The binder covers a stretch of short helices and connecting loops on an XRE family transcriptional regulator from Cyanophyceae. This surface mixes acidic and basic side chains with hydrophobic ones and exposed backbone.

The target sequence: MLTAEEFRFARAIDLERLTGIDASCFAAWSKTRQISERNLEAIATALSMTKGEVLRGFELRRQDTQLATQVSSRLKELTAS

The starting antibody Fv: VH: EVQLQQSGPVLVKPGASVKISCKASGYIFTLYAVHWVRQSNGKSLEWIGRISPFTGKTSYKHNFKDKASLTVDKSSSTAYMELHSLTSEDSAVYYCARSSLEYWGQGTTLTVSS VL: QAVVTQESALTTSPGETVTLTCRSSTGALAEDDAFNWVQEKPDHLFTGLIAGTWDKIPGVPARFSGSLIGDKAALTITGAQTEDEAIYFCALFDGGNRVFGGGTKLTVL

Computed backbone of the complex, before any changes:
């Protein structure tokens, strides 16, 4: 049973191993602002998490993705010659 | 290269059961779910269900819950779908596909004929 | 439950850009869901093109791309070729199930 923080750092392929839901779905939902209620319920059930914990986990993953994008852009600026 | 090799075509009478195989190669079998899909009359695709080879957990579309049984054999990297109580409405081409629908088997034609 | 709607047929010409769309009746916005695009060529040859709405499958030609346009998922072929004549299915993940659209027959003349 995962916490939101554990979900935050889980690899998408490991989430697939646990749920049978393909990794590309988790990757897509980490890029979007929202996830449908039906999909949220499916994930929560498959991982024995609450919907609130899953939502929080995606929120953290989205923040990480946004930060990674910002850092990548910054590094491209710094290494441009 | 990823390959999914399915068992050959099947002709059976109504009421029979059949078991279709899907042998995977070119990847680590336990890392990816296997989906089963059918195509009737060369047109629409219906998702039947999926199985995780790692956990053995299955998920089925509601109308296939009593029709299909999904299993795997990890030692042979093979997924199986058993179809029960066949009727002529079950005549279709049946496919296995890897988790993201990226790689598909060649299809298994099932004909249920009186 | 969900109904996934695609154009039944589209016609294009070699070199043209064509966009196929996919919409779910259950989602208000396509960004609430995750979509796959699959190509069927003659003799039941199925191959995946796009997973997770945007992610091109390795080996798929660069002319294929996935995106969101308004409330729809989209598959764009930039510079269509005659070998792209095929049936294209989208699928979404809906509450634990996969739901396929009816498919779009693309003709390249």
């Amino acid at each position: 049973m995962l916490t939101a923080e554990e979900f935050r750092f889980a690899r998408a392929i490991d989430l697939e191993r646990l749920t049978g839901i393909d990794a590309s779905c988790f990757a897509a939902w980490s890029k979007t602002r929202q996830i449908s209620e039906r999909n949220l319920e499916a994930i929560a059930t498959a991982l024995s998490m609450t919907k609130g914990e899953v939502l929080r986990g995606f929120e953290l993953r989205r923040q990480d993705t946004q930060l990674a994008t910002q850092v990548s852009s910054r590094l491209k600026e710094l290494t441009a010659s | 290269e990823v390959q999914l090799q399915q068992s050959g075509p099947v002709l059976v009478k109504p009421g029979a059961s059949v078991k279709i195989s899907c042998k995977a190669s070119g990847y680590i079998f336990t890392l990816y779910a296997v989906h089963w899909v059918r195509q009737s009359n060369g047109k629409s695709l219906e998702w039947i269900g999926r199985i995780s080879p790692f956990t053995g957990k299955t998920s089925y579309k509601h109308n296939f819950k009593d029709k299909a049984s999904l299993t795997v054999d990890k030692s042979s990297s093979t997924a199986y779908m058993e179809l029960h109580s066949l009727t002529s409405e079950d005549s279709a081409v049946y496919y296995c596909a890897r988790s993201s629908l990226e790689y598909w088997g060649q299809g298994t034609t099932l004909t249920v004929s009186s | 439950q969900a109904v996934v709607t695609q154009e039944s047929a589209l016609t294009t010409s070699p070199g043209e850009t064509v966009t196929l769309t996919c919409r779910s009746s259950t989602g208000a916005l396509a960004e609430d869901d995750a979509f796959n695009w699959v190509q069927e060529k003659p003799d039941h040859l199925f191959t995946g093109l796009i997973a997770g709405t945007w992610d091109k499958i390795p080996g798929v030609p660069a002319r294929f791309s996935g995106s969101l346009i308004g409330d729809k998922a989209a598959l764009t072929i930039t510079g269509a070729q005659t070998e792209d004549e095929a049936i294209y299915f989208c699928a979404l993940f809906d509450g634990g199930n996969r739901v396929f659209g009816g498919g779009t027959k693309l003709t390249v003349l």

All structures and binding effects described here are predicted by computation, and none is measured. Binder residues are marked HC (heavy chain) or LC (light chain), and unmarked residues belong to the target. Numbering is sequential along each chain. Each candidate is made from the best design so far, the incumbent, and compared with it.

## A lysine in CDR-H2

What happens when HC Phe54Lys trades a ring for a positive charge? The candidate is expected to be a much weaker binder. HC Phe54 lies against Arg17, and with lysine the antibody cannot be placed reliably. An aromatic face suits arginine, whereas another cation probably repels it.

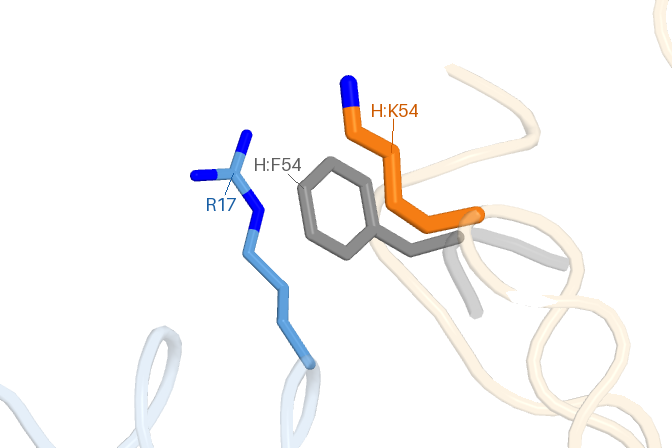
HC Phe54Lys is overlaid on the incumbent's pose near Arg17, with the old side chain gray, the new one orange and target residues blue. Here and below, any dashes link polar atoms that lie close in one sampled model; the text counts only contacts that most of the models share.

## An aromatic in CDR-L1

How does LC Asp32Phe fare? Predicted binding is about the same, so the starting design stays. Both residues rest on Ser36 and share a backbone hydrogen bond with it, which needs no particular side chain. New contacts with Trp29 and Gln34 bring no evident gain.

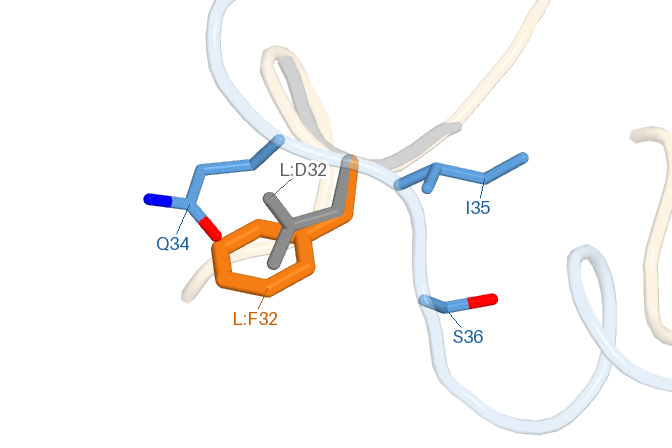
LC Asp32Phe appears with Gln34, Ile35 and Ser36.

## Two added rings

What about HC Ala33His/LC Gly96Trp? The pair is computed to be highly unfavorable. In the incumbent, HC Ala33 sits against Gly20 and hydrogen-bonds to Glu16 through its backbone, while LC Gly96 grazes Ala42. No convincing complex emerges. Crowding is plausible, but either mutation could be responsible.

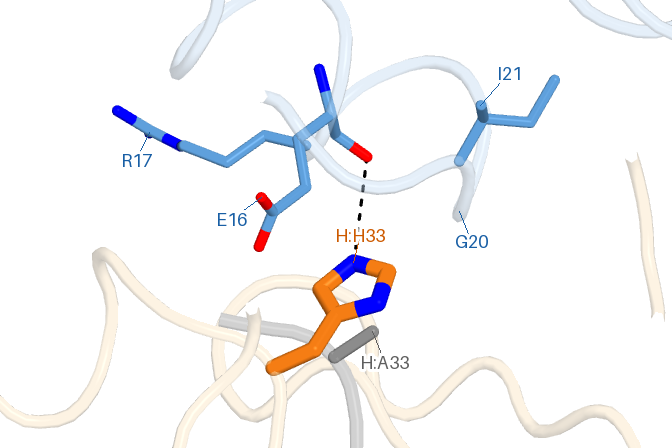
HC Ala33His is shown among Glu16, Arg17, Gly20 and Ile21.

## One shorter, one longer

Where does HC Leu31Ala/LC Gly96Met lead? It is predicted to impair binding severely, leaving the pose uncertain. The pair trims a leucine resting on Arg17 and adds bulk near Ala42. Both candidates replacing LC Gly96 suffer, which casts suspicion on that change without isolating it.

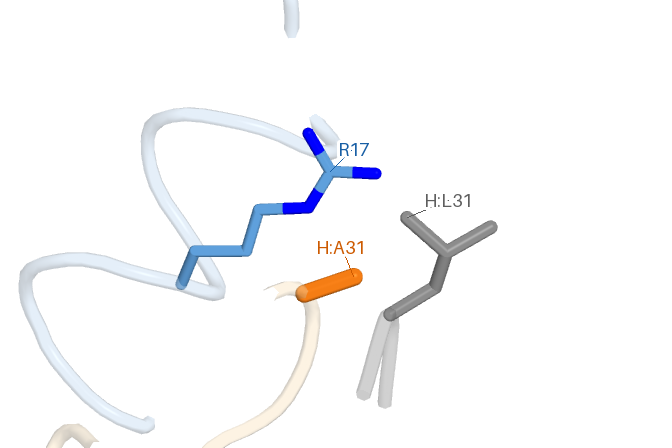
HC Leu31Ala appears beside Arg17.

## A leucine in CDR-L2

And LC Gly52Leu alone? This is expected to be a far weaker binder, with no dependable pose. The glycine only brushes Ser24 and Ala28, but sparse contact need not mean spare room: leucine may collide with the target helix or strain its own loop.

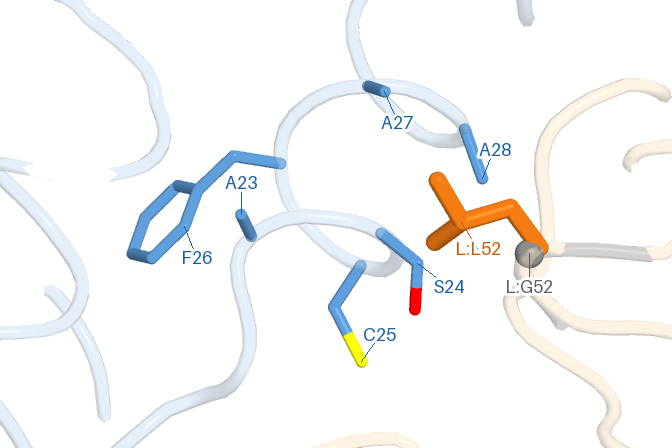
LC Gly52Leu is overlaid on the incumbent's pose beside Ala23 through Ala28.

## An arginine in CDR-H1

What does HC Tyr32Arg do? It is predicted to improve binding, and the candidate becomes the incumbent. Arginine keeps the tyrosine's contact with Ile13 and adds a salt bridge to Glu16, so its hydrocarbon stem and charged tip both seem useful. Nearby, HC Ala33 settles against Glu16, HC Thr55 against Leu18 and HC Ser99 against Asp22.

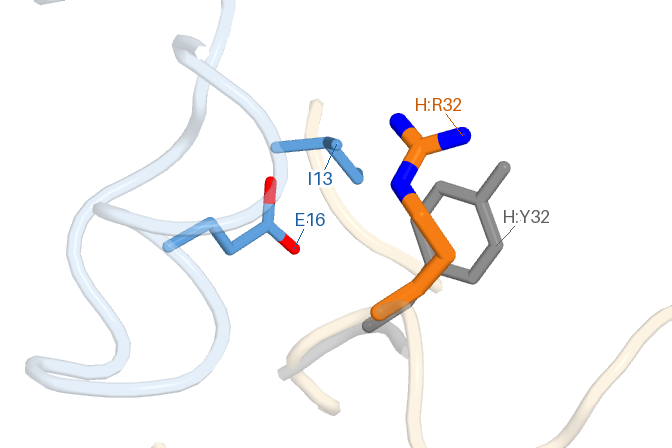
HC Tyr32Arg is shown with Ile13 and Glu16.

## An alanine in CDR-L1

What follows from LC Glu31Ala? The mutation is computed to be roughly neutral and is not kept. Contact with Thr32 fades, and LC Asp32 loses its backbone bond to Ser36, suggesting that neither interaction is decisive.

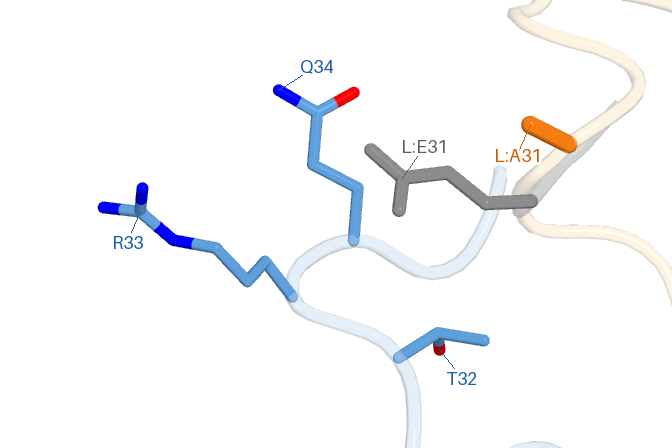
LC Glu31Ala appears with Thr32, Arg33 and Gln34.

## Framework and loop together

How does LC Ala51Tyr/Asp55Met compare? It is expected to be a weaker binder. The framework tyrosine gains packing against Ser24, but methionine gives up the salt bridge to Lys31 and scarcely reaches Ala27 and Ala28. LC Trp54 also loses contact with Ala28. The missing charge pair is a plausible cause, though neither mutation is tested alone.

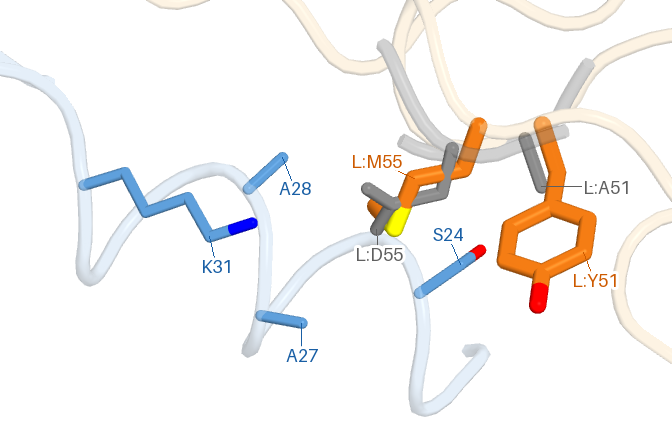
LC Ala51Tyr/Asp55Met is shown with Ser24, Ala27, Ala28 and Lys31.

## An amide and a leucine

What should we expect of HC Arg32Asn/LC Phe93Leu? Binding is predicted to be greatly impaired, and no trustworthy pose results. Asparagine cannot form the salt bridge to Glu16, and leucine replaces a ring that contacts Ile21, Cys25, Trp29, Asn39 and Ala42. Either loss, or both, could explain the result.

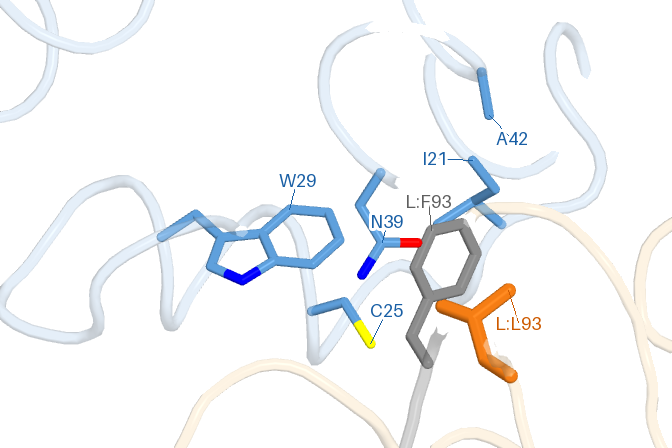
LC Phe93Leu appears among Ile21, Cys25, Trp29, Asn39 and Ala42.

## A lysine in CDR-L1

What is the effect of LC Thr26Lys? Predicted binding hardly moves, and the incumbent stays. Threonine only skims Arg38, and lysine finds no lasting partner, as one might expect at the rim of an interface.

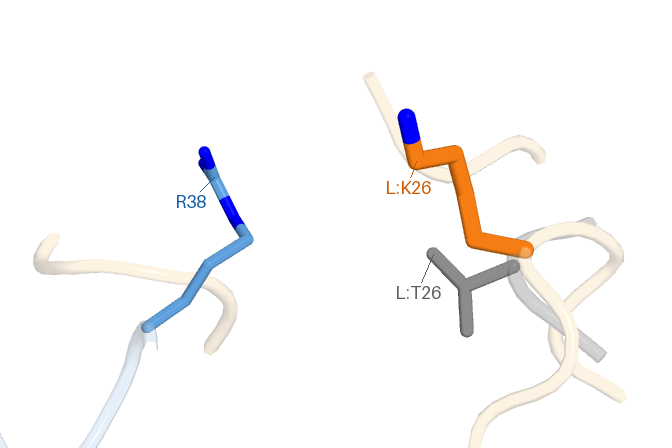
LC Thr26Lys is shown with Arg38.

## A glutamate in CDR-H1

How about HC Thr30Glu? It too is computed to be about neutral and is set aside. An acid might be expected to pair with Arg17, but like the threonine it makes only glancing contact. Opposite charges apparently need the right geometry as well.

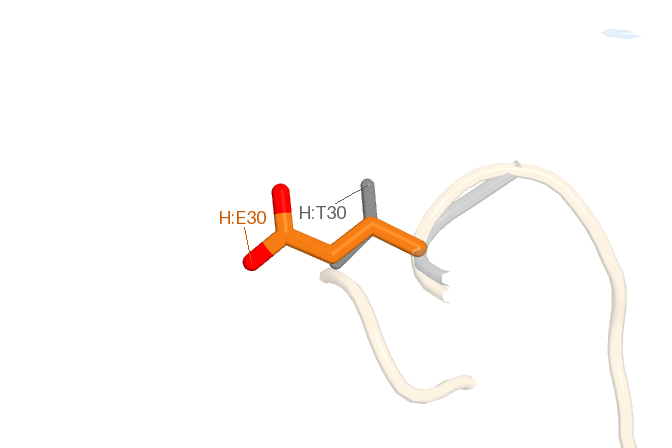
HC Thr30Glu appears with no target residue close enough to draw.

## An arginine in CDR-H2

What comes of HC Ser52Arg? The mutation is computed to be strongly unfavorable. Serine hydrogen-bonds to the backbone of Arg17, whereas the candidate has no well-defined pose. Arginine is probably too large here, and it brings positive charge toward a positive residue.

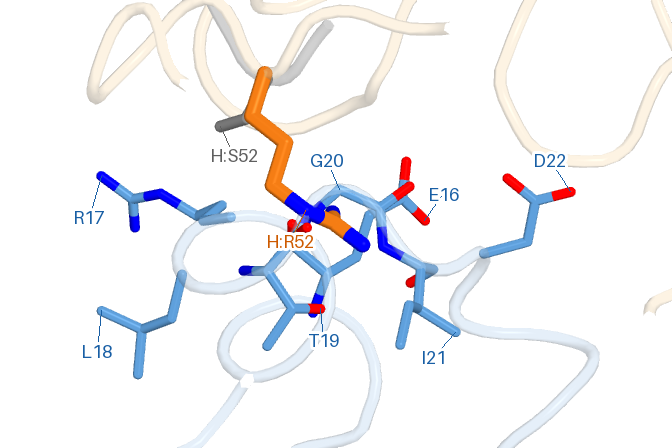
HC Ser52Arg is overlaid on the incumbent's pose beside Glu16 through Asp22.

## One acid in, one acid out

How does HC Leu31Asp/LC Asp33Gln turn out? This candidate is expected to be a stronger binder and takes over as incumbent. HC Asp31 forms a salt bridge with Arg17, where leucine simply packed. HC Arg32 leaves Ile13 and now pairs with Asp22 as well as Glu16, while HC Ser99 gains a hydrogen bond to Asp22 and HC His35 loses one. LC Gln33 gives up the aspartate's hydrogen bond to Asn39. Better charge matching is a likely explanation, but the credit belongs to the pair.

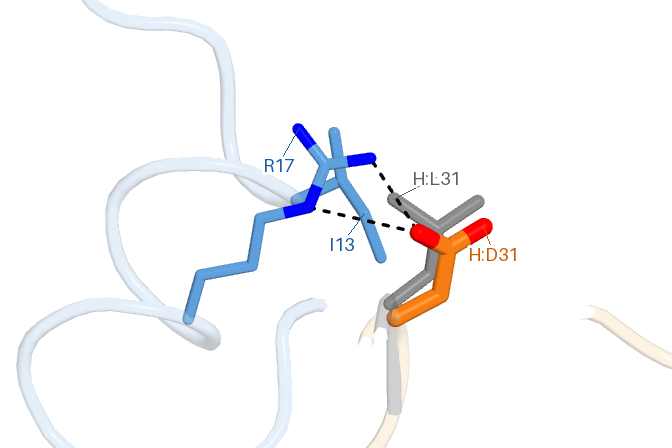
HC Leu31Asp is shown with Ile13 and Arg17.

## An asparagine in CDR-H2

What if the mutation is HC Ser52Asn? Binding is predicted to stay level, so serine remains. Asparagine keeps the bond to the Arg17 backbone and adds contact with Gly20, amid gains and losses elsewhere. A compact polar residue seems to fit where arginine does not.

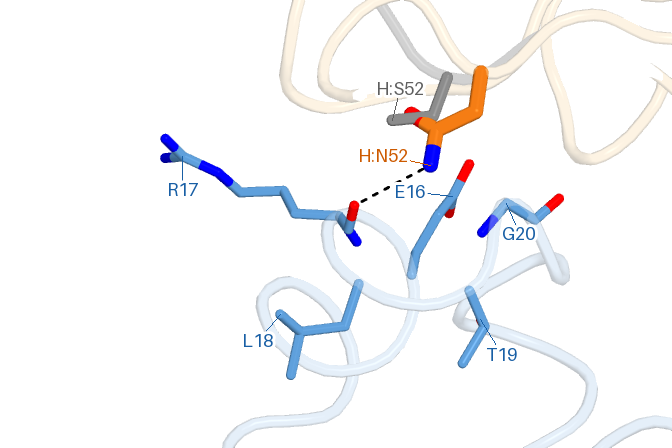
HC Ser52Asn appears beside Glu16 through Gly20.

## A leucine and a serine

Which way does HC Ala33Leu/LC Gly95Ser go? It is predicted to impair binding. The two positions keep their backbone bonds, to Glu16 and Asn39 respectively, and leucine adds packing against Glu16 and Asp22. Yet HC Arg32 loses its bridge to Asp22, HC Ser52 its bond to Arg17 and HC Thr55 its contact with Leu18. Added bulk may displace these neighbors.

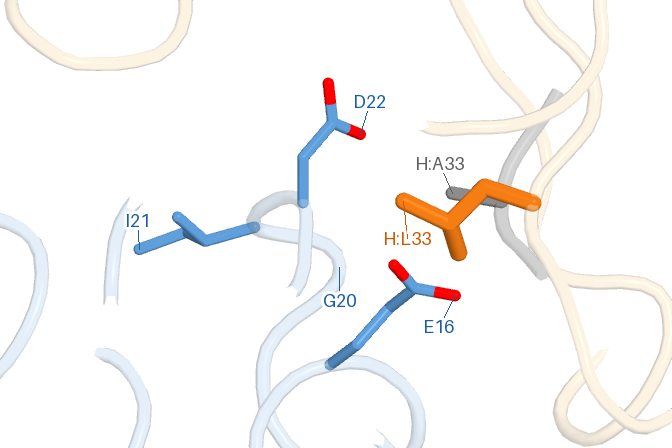
HC Ala33Leu is shown among Glu16, Gly20, Ile21 and Asp22.

## The serine alone

What does LC Gly95Ser do by itself? It is computed to be essentially neutral, and the incumbent stands. The backbone bond to Asn39 persists, and serine adds contact with Arg38. This points to HC Ala33Leu as the likely liability in the preceding pair.

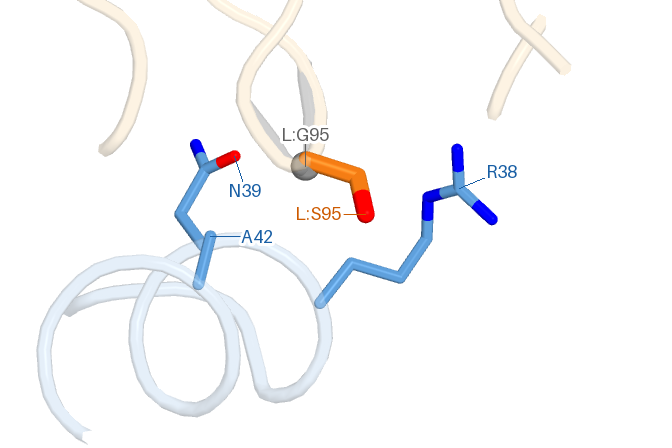
LC Gly95Ser appears with Arg38, Asn39 and Ala42.

## What this target wants

The best design overall carries HC Leu31Asp/HC Tyr32Arg/LC Asp33Gln. Its interface is confidently modelled, and it is expected to be a much stronger binder than the start.

Its sequence: VH: EVQLQQSGPVLVKPGASVKISCKASGYIFTDRAVHWVRQSNGKSLEWIGRISPFTGKTSYKHNFKDKASLTVDKSSSTAYMELHSLTSEDSAVYYCARSSLEYWGQGTTLTVSS VL: QAVVTQESALTTSPGETVTLTCRSSTGALAEDQAFNWVQEKPDHLFTGLIAGTWDKIPGVPARFSGSLIGDKAALTITGAQTEDEAIYFCALFDGGNRVFGGGTKLTVL

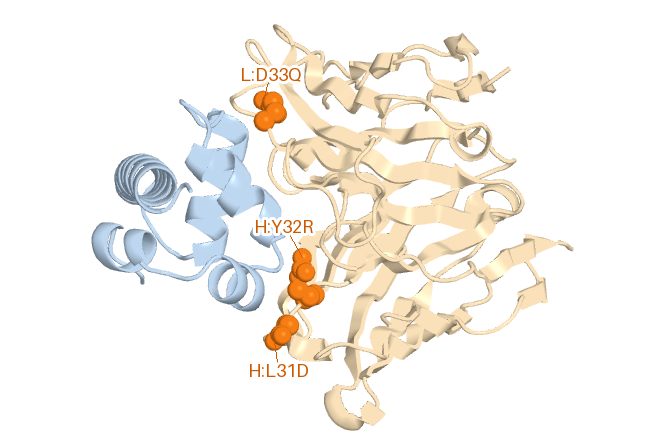
The final complex shows the target in pale blue and the binder in pale orange, with side chains that differ from the start as orange spheres.

The predictions favor well-placed complementary charges: an acid at HC 31 for Arg17, and an arginine at HC 32 for Glu16 and Asp22. The best design also retains LC Asp55 opposite Lys31 and the untested LC Asp94 opposite Arg38. Aromatic rings are favored at HC 54, against Arg17, and probably at LC 93, over Ile21, Cys25 and Trp29.

Where the fit appears close, the predictions favor small residues: serine or asparagine at HC 52, alanine at HC 33, and glycine at LC 52 and perhaps LC 96. Mutations at LC 26, LC 31, LC 32 and HC 30 offer little. The changes to avoid are bulk at the close-fitting positions, positive charge beside Arg17, and the loss of established salt bridges or aromatic packing.